Q: What surface does this nanobody cover on its target, the HigA2-like helix-turn-helix domain-containing protein from Vibrio?

Target: MTKKTETPDGGSLSFRLILASRVKKEILERNWGQVEAAKNLETSQSRISYVMNLKVEELAEKSLLKMLILLGHEIDSELVEEHGEEFIRVEIHKPTK

Starting nanobody: EVQLVESGGGLVQTGGSLRLSCTASGSISRFDVLGWYRQVPGTQYELVAGIVDDDTTVYEDSVKGRFTISRDNAKNTLYLQMNSLKPEDTGMYYCAGLIFGSLSGSWGQGTQVTVSS

Backbone model:
Amino acid sequence: MTKKTETPDGGSLSFRLILASRVKKEILERNWGQVEAAKNLETSQSRISYVMNLKVEELAEKSLLKMLILLGHEIDSELVEEHGEEFIRVEIHKPTK
Amino acid sequence: EVQLVESGGGLVQTGGSLRLSCTASGSISRFDVLGWYRQVPGTQYELVAGIVDDDTTVYEDSVKGRFTISRDNAKNTLYLQMNSLKPEDTGMYYCAGLIFGSLSGSWGQGTQVTVSS
Repeated sequence: MTKKTETPDGGSLSFRLILASRVKKEILERNWGQVEAAKNLETSQSRISYVMNLKVEELAEKSLLKMLILLGHEIDSELVEEHGEEFIRVEIHKPTK
Repeated sequence: EVQLVESGGGLVQTGGSLRLSCTASGSISRFDVLGWYRQVPGTQYELVAGIVDDDTTVYEDSVKGRFTISRDNAKNTLYLQMNSLKPEDTGMYYCAGLIFGSLSGSWGQGTQVTVSS
């Protein structure tokens, strides 16, 4: 049984975990130290430390989304209807050339 | 589509241990986040433990030090070792795999864990 558009009540923690994991990966790919990452992502060094250690309880979704946007990601959304209910489906991706 | 099947639940006394397994029909390395969720009847689901592709782990505060998530990519299996079980750990446990881009995932059918006093 596969859920298509929702996560369970751990969803905010799950959502932050998947976003933070991606931010961490992007920082590592750029070979940034934490000071450089904080400058480039317009945030504090302590917030970068939380990202690198995946301490997602200390991170807001909005902050993580901002960092992804600064790392070149785009957020797509659409209103969808499934089983008589409306949902907003969100997709986050990094455009290619 | 990757199917996930949980096993290893059961009835155990307080202080006991259980090891949950989640076997996938395909590669689990395709998921950006793998996790275990639980639900006590009449309540919402909560993330118990998660593991990302670099093997960094995250735990819900109430299970830290007692539960250990791990995976074996060669066997396409995710594990949850549960030690020092408490009646509050009683619930249905689900394995899930999430993909970043679509922010969606696959769920198993669940395995029941019941901890008696």

A: It covers a target helix bearing Leu13, Leu17 and Ile18, with Lys24 further along, plus nearby loops and the strand containing Val90 and Ile92. Numbering runs sequentially along each chain, without an antibody scheme. All structures and binding effects here are computed estimates that only experiments could confirm.

Q: What comes of the nanobody swaps p.Asp32Glu in CDR1 and p.Tyr59Trp in CDR2?

A: The modelled interface deteriorates, and the binder's placement becomes uncertain. Asp32 only grazes target Lys25, and Tyr59 has no steady partner. Both replacements are larger, but the contacts cannot say which hurts. The starting sequence remains the working design.

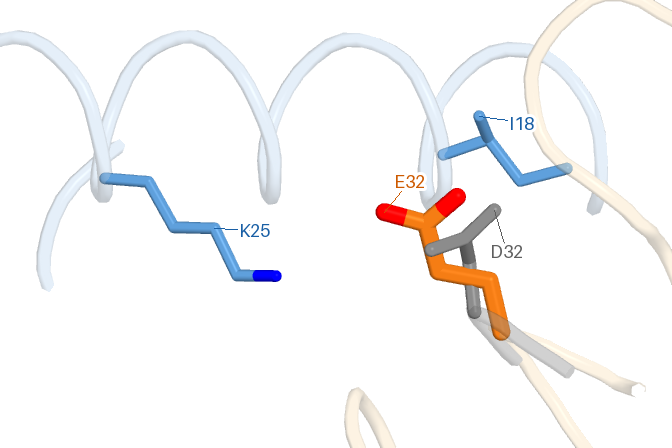
The p.Asp32Glu swap near target Ile18 and Lys25, with the old side chain gray, the new one orange and target residues blue. The close-ups each come from a single predicted structure, whose polar contacts are dashed; the text follows the consensus of the predictions, so the two can differ.

Q: What about p.Val58Tyr in CDR2?

A: The modelled interaction gets much stronger. Valine hardly reaches target Leu17 and Leu54, whereas tyrosine lies against target Leu17, Val56 and Glu57 and hydrogen-bonds to Glu57. A long ring with a polar tip seems to suit this partly greasy, partly charged patch. This becomes the working design.

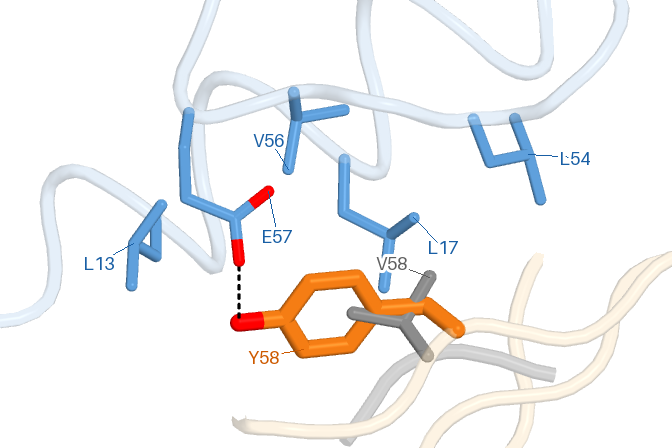
The p.Val58Tyr swap with target Leu17, Val56 and Glu57.

Q: And p.Gly50Ser, also in CDR2?

A: The modelled interaction gets weaker, so glycine stays. Both residues only brush target Leu17, but binder Tyr37 loses its packing against target Ser14. Even a small side chain may shift the fit here.

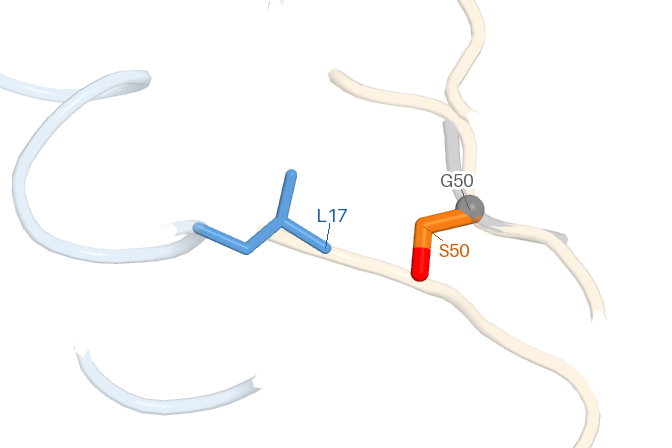
The p.Gly50Ser swap beside target Leu17.

Q: How do p.Val33Ala in CDR1 and p.Ser104Thr in CDR3 fare?

A: The modelled interface deteriorates, and both are dropped. Val33 nestles against target Leu17 and Ile18, which alanine scarcely reaches, while position 104 loses a faint touch on target Lys4. Lost hydrophobic packing is the likelier cause, though neither swap is isolated.

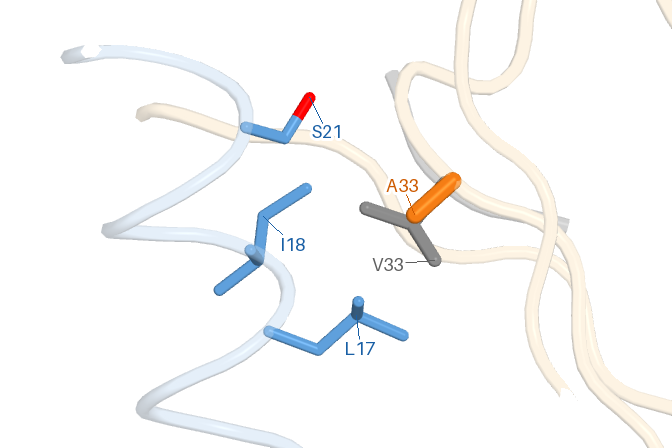
The p.Val33Ala swap with target Leu17 and Ile18.

Q: What follows from p.Val52Ile in CDR2 with p.Gly105Ala in CDR3?

A: A stronger modelled interaction, so both enter the working design. Ile52 meets target Ser21 and Leu54 just as valine does, and position 105 trades a light touch on target Lys4 for one on Thr5. Binder Asp53 even loses its salt bridge to target Lys25, so the contacts don't explain the gain.

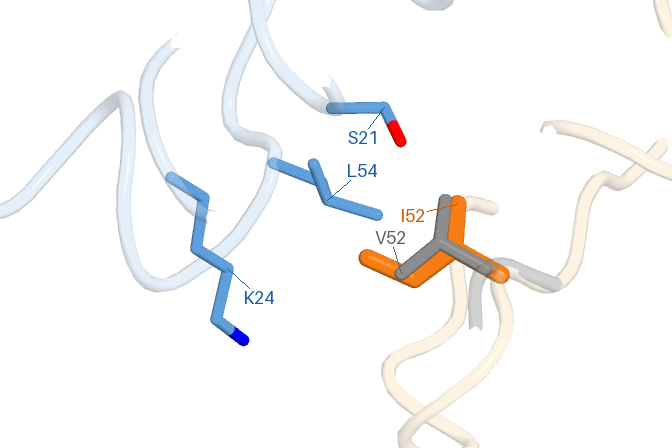
The p.Val52Ile swap with target Ser21 and Leu54.

Q: And p.Arg30Ile in CDR1 with p.Ile99Leu in CDR3?

A: The modelled interaction is essentially unchanged, and neither is adopted. Position 30 has no lasting partner either way, and both isomers at 99 merely skim target Ile18.

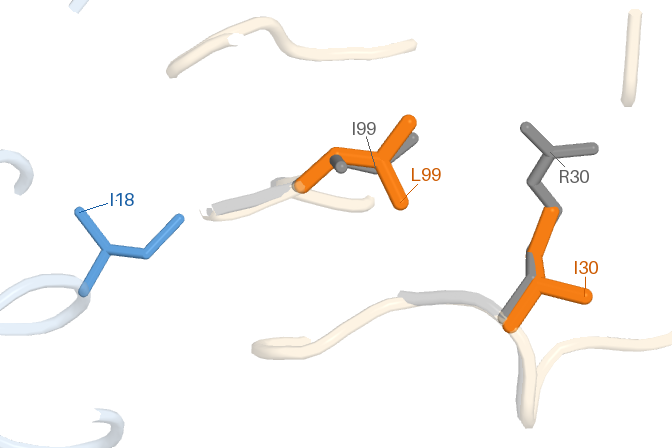
The p.Ile99Leu and p.Arg30Ile swaps, with target Ile18.

Q: What do p.Leu98Tyr and p.Ala105Gly do in CDR3?

A: They make the modelled interaction weaker and are set aside. Leu98 touches target Pro8 and Ile18, but tyrosine keeps only Ile18, and position 105 stays peripheral. Binder Gly101 loses its backbone hydrogen bond to target Ile92, and binder Leu103 leaves target Phe15 and Val90, suggesting a displaced loop.

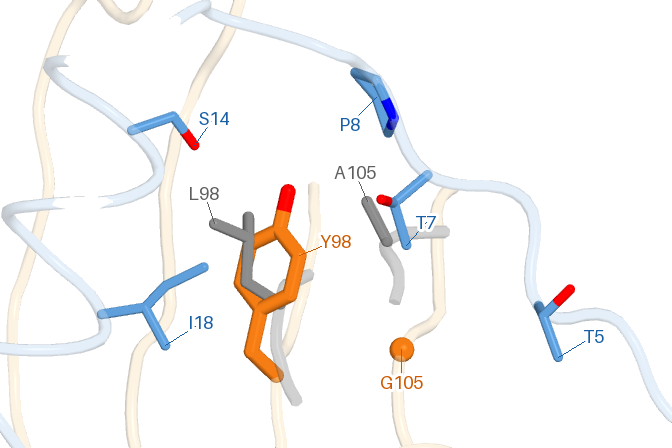
The p.Leu98Tyr and p.Ala105Gly swaps with target Thr5, Pro8 and Ile18.

Q: What about p.Val33Ile in CDR1 with p.Asp54Gln and p.Tyr58Phe in CDR2?

A: The modelled interface deteriorates sharply, leaving no reliable binding geometry, and none is kept. The swaps add bulk against target Leu17 and Ile18, remove the charge that pairs with target Lys24, and strip the hydroxyl from the ring beside target Val56. Any of these could contribute.

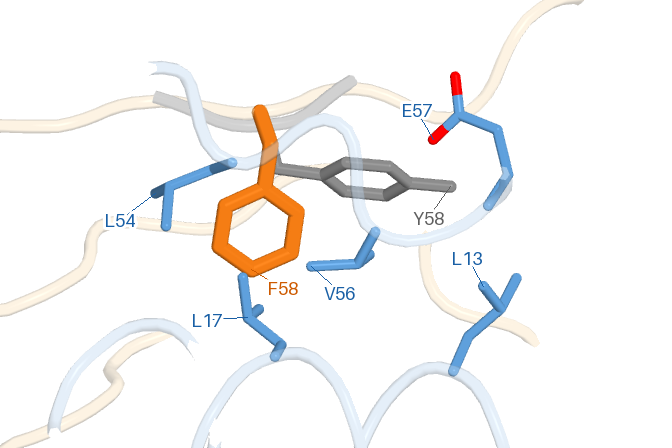
The p.Tyr58Phe swap, laid onto the earlier design's pose, near target Val56 and Glu57.

Q: And p.Leu98Asn, p.Phe100Asn and p.Ser106Gly, all in CDR3?

A: The modelled interaction gets far weaker, so the working design stands. Phe100 sits among target Ile18, Arg22, Leu68, His73 and Ile92, while asparagine only grazes Arg22 and Ile92. Asn98 holds target Ile18 but loses Pro8, and position 106 has no steady partner. Small polar side chains probably serve this largely hydrophobic patch poorly.

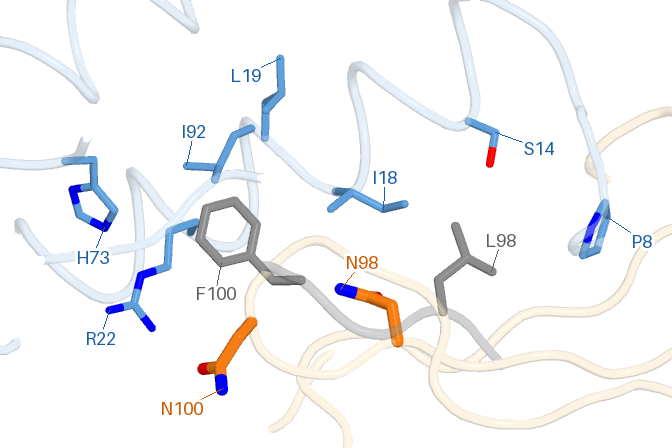
The p.Phe100Asn and p.Leu98Asn swaps with target Pro8, Ile18, Arg22 and Ile92.

Q: How does CDR3 take p.Ile99Leu, p.Gly101Glu and p.Ser102Pro?

A: The modelled interface improves, and all three join the working design. Position 101 exchanges its backbone hydrogen bond with target Ile92 for packing against His93. Leu99 still skims target Ile18, and Pro102 brushes only Glu91, where serine also brushes Glu6 and Val90. Binder Leu103 leaves target Ile92 but gains Ile18 and a backbone hydrogen bond to Glu91. Proline may steady this arrangement, though no swap earns the credit alone.

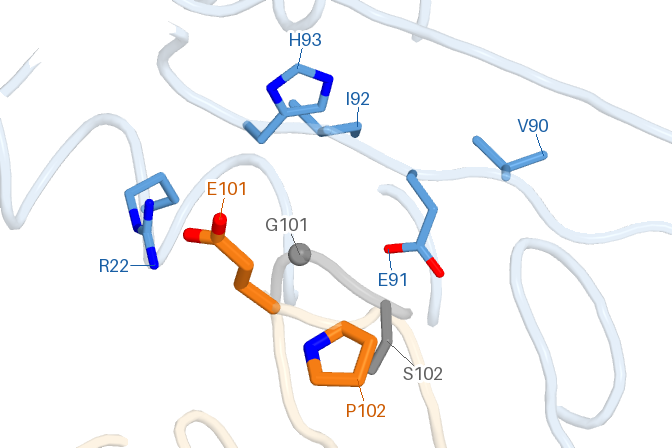
The p.Gly101Glu and p.Ser102Pro swaps with target Glu91, Ile92 and His93.

Q: What happens with p.Arg30Ile, p.Asp55Gly in CDR2 and p.Phe100Leu?

A: The modelled interaction holds about level, and they are not retained. Positions 30 and 55 lack steady partners before and after. Leu100 keeps target Ile18, Arg22 and Ile92 but loses Leu19, Leu68 and His73. Binder Asp32 gains a salt bridge to target Arg22 and a backbone hydrogen bond to Ser21, which may compensate.

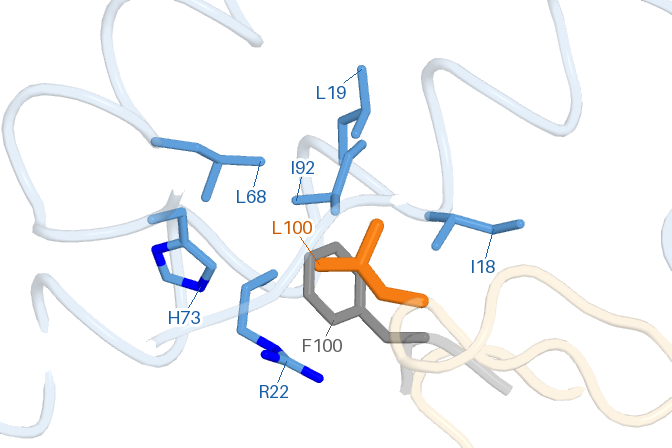
The p.Phe100Leu swap with target Ile18, Arg22, Leu68 and His73.

Q: And just p.Arg30Ile with p.Phe100Leu?

A: There is no clear change in the modelled interface, so the working design stays. Leu100 keeps the same partners and binder Asp32 makes the same new bonds, so these don't require the swap at 55.

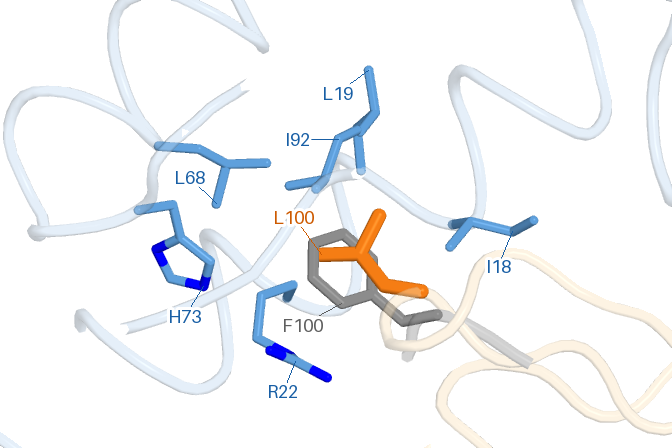
The p.Phe100Leu swap with target Leu19, Arg22 and Ile92.

Q: What does p.Gly50Met do?

A: It makes the modelled interaction much weaker, with no trustworthy placement, and is discarded. Glycine sits at the edge of target Leu17. Since serine also costs something here, there is probably little room for a side chain, even a hydrophobic one.

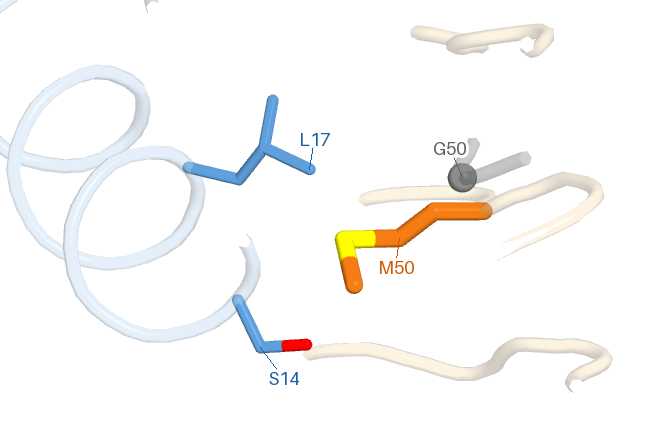
The p.Gly50Met swap near target Ser14 and Leu17.

Q: How about p.Asp53Glu and p.Asp55Gly in CDR2, with p.Phe100Leu?

A: The modelled interaction stays much the same, and none carries forward. Glu53 just reaches target Lys25, where aspartate now has no steady contact, and position 55 remains unengaged. Leu100 again covers less than phenylalanine, while binder Asp32 again pairs with target Arg22.

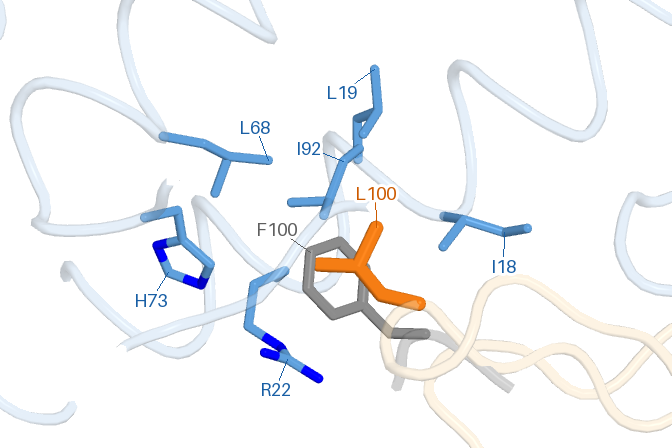
The p.Phe100Leu swap with target Ile18, Arg22 and Ile92.

Q: And p.Phe100Thr with p.Leu103Tyr in CDR3?

A: The modelled interface deteriorates badly, so both are left behind. Of phenylalanine's partners, threonine retains only target Arg22. Tyr103 keeps target Ile18 and gains Ile92, but loses Phe15 and the backbone bond to Glu91. Thr100 echoes Asn100 in giving up hydrophobic contact, though tyrosine may share the blame.

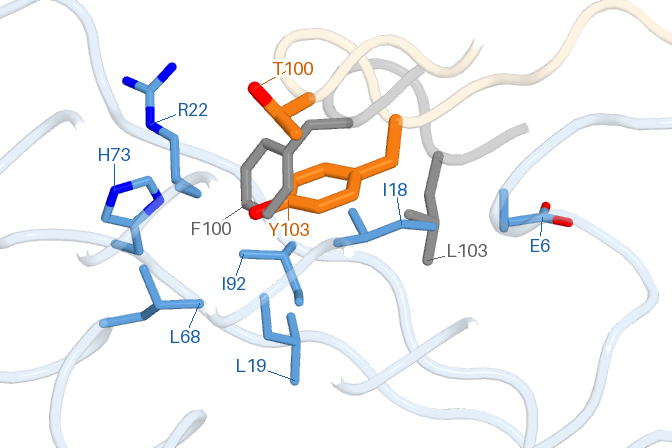
The p.Leu103Tyr and p.Phe100Thr swaps with target Ile18, Arg22 and Ile92.

Q: What does p.Arg30Ile do alone?

A: It leaves the modelled interaction about where it is and is not adopted. Neither side chain engages the target steadily, which probably explains why losing the charge matters so little.

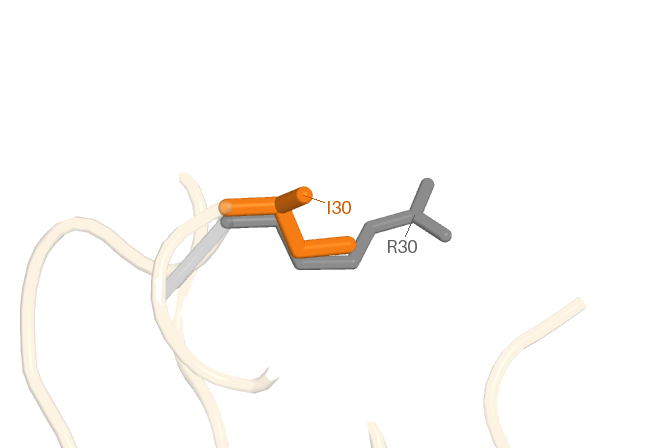
The p.Arg30Ile swap, with no target residue close enough to draw.

Q: What about p.Thr57Asp in CDR2 with p.Leu98Tyr?

A: The modelled interaction gets much weaker, and the binder's position becomes doubtful. Thr57 brushes target Asn53 and Leu54, and Leu98 rests against Ile18. Added charge at one site or bulk at the other could be responsible. Both designs with Tyr98 fare worse, but each carries another swap. Neither change is kept.

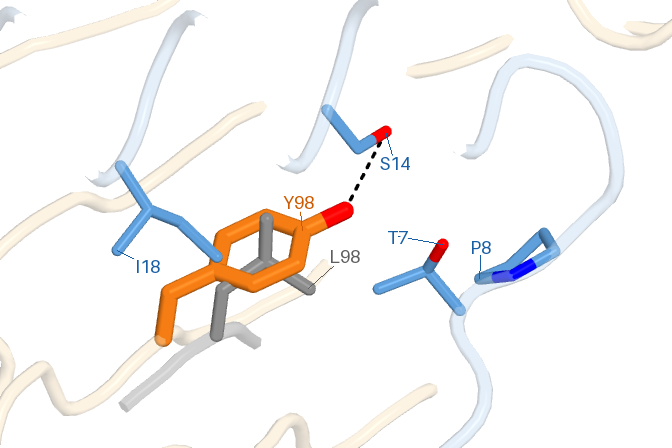
The p.Leu98Tyr swap near target Pro8, Ser14 and Ile18.

Q: Which design is best overall?

A: The one carrying p.Val52Ile, p.Val58Tyr, p.Ile99Leu, p.Gly101Glu, p.Ser102Pro and p.Gly105Ala. Its modelled interaction is far stronger than the starting design's, and its interface is predicted confidently.

Final nanobody: EVQLVESGGGLVQTGGSLRLSCTASGSISRFDVLGWYRQVPGTQYELVAGIIDDDTTYYEDSVKGRFTISRDNAKNTLYLQMNSLKPEDTGMYYCAGLLFEPLSASWGQGTQVTVSS

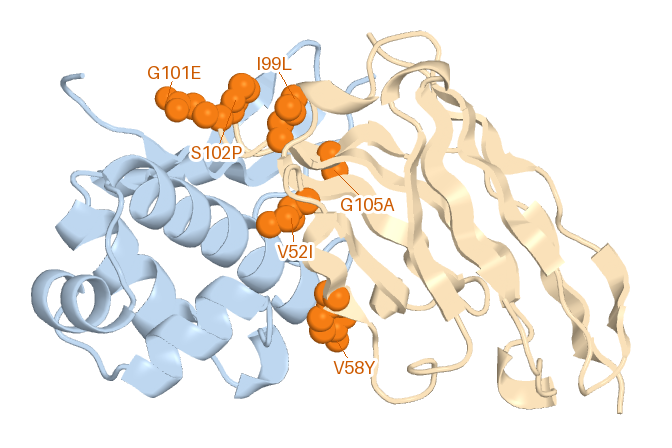
The final complex, with the target pale blue, the binder pale orange and side chains that differ from the start as orange spheres.

Q: So what does this target want from a binder?

A: The predictions favor hydrophobic cover for the target helix from Leu13 to Leu19, supplied by binder Val33, Leu47, Leu98 and Leu103. Position 100 suits a sizeable hydrophobic side chain, phenylalanine or leucine, reaching target Ile18, Arg22 and Ile92. Tyrosine at 58 gives the clearest single gain and stays against target Val56, although its hydrogen bond to Glu57 does not persist. Binder Ile52 covers target Leu54.

Polar contacts complete the predicted interface: binder Asp54 and Thr56 with target Lys24, binder Tyr37 with target Ser14, and a backbone bond from binder Leu103 to target Glu91, which appears in the loop carrying Glu101 and Pro102.

The predictions argue against replacing glycine at 50. Less firmly, since those swaps come in groups, they disfavor small polar residues at 100, alanine at 33, and tyrosine at 98 or 103.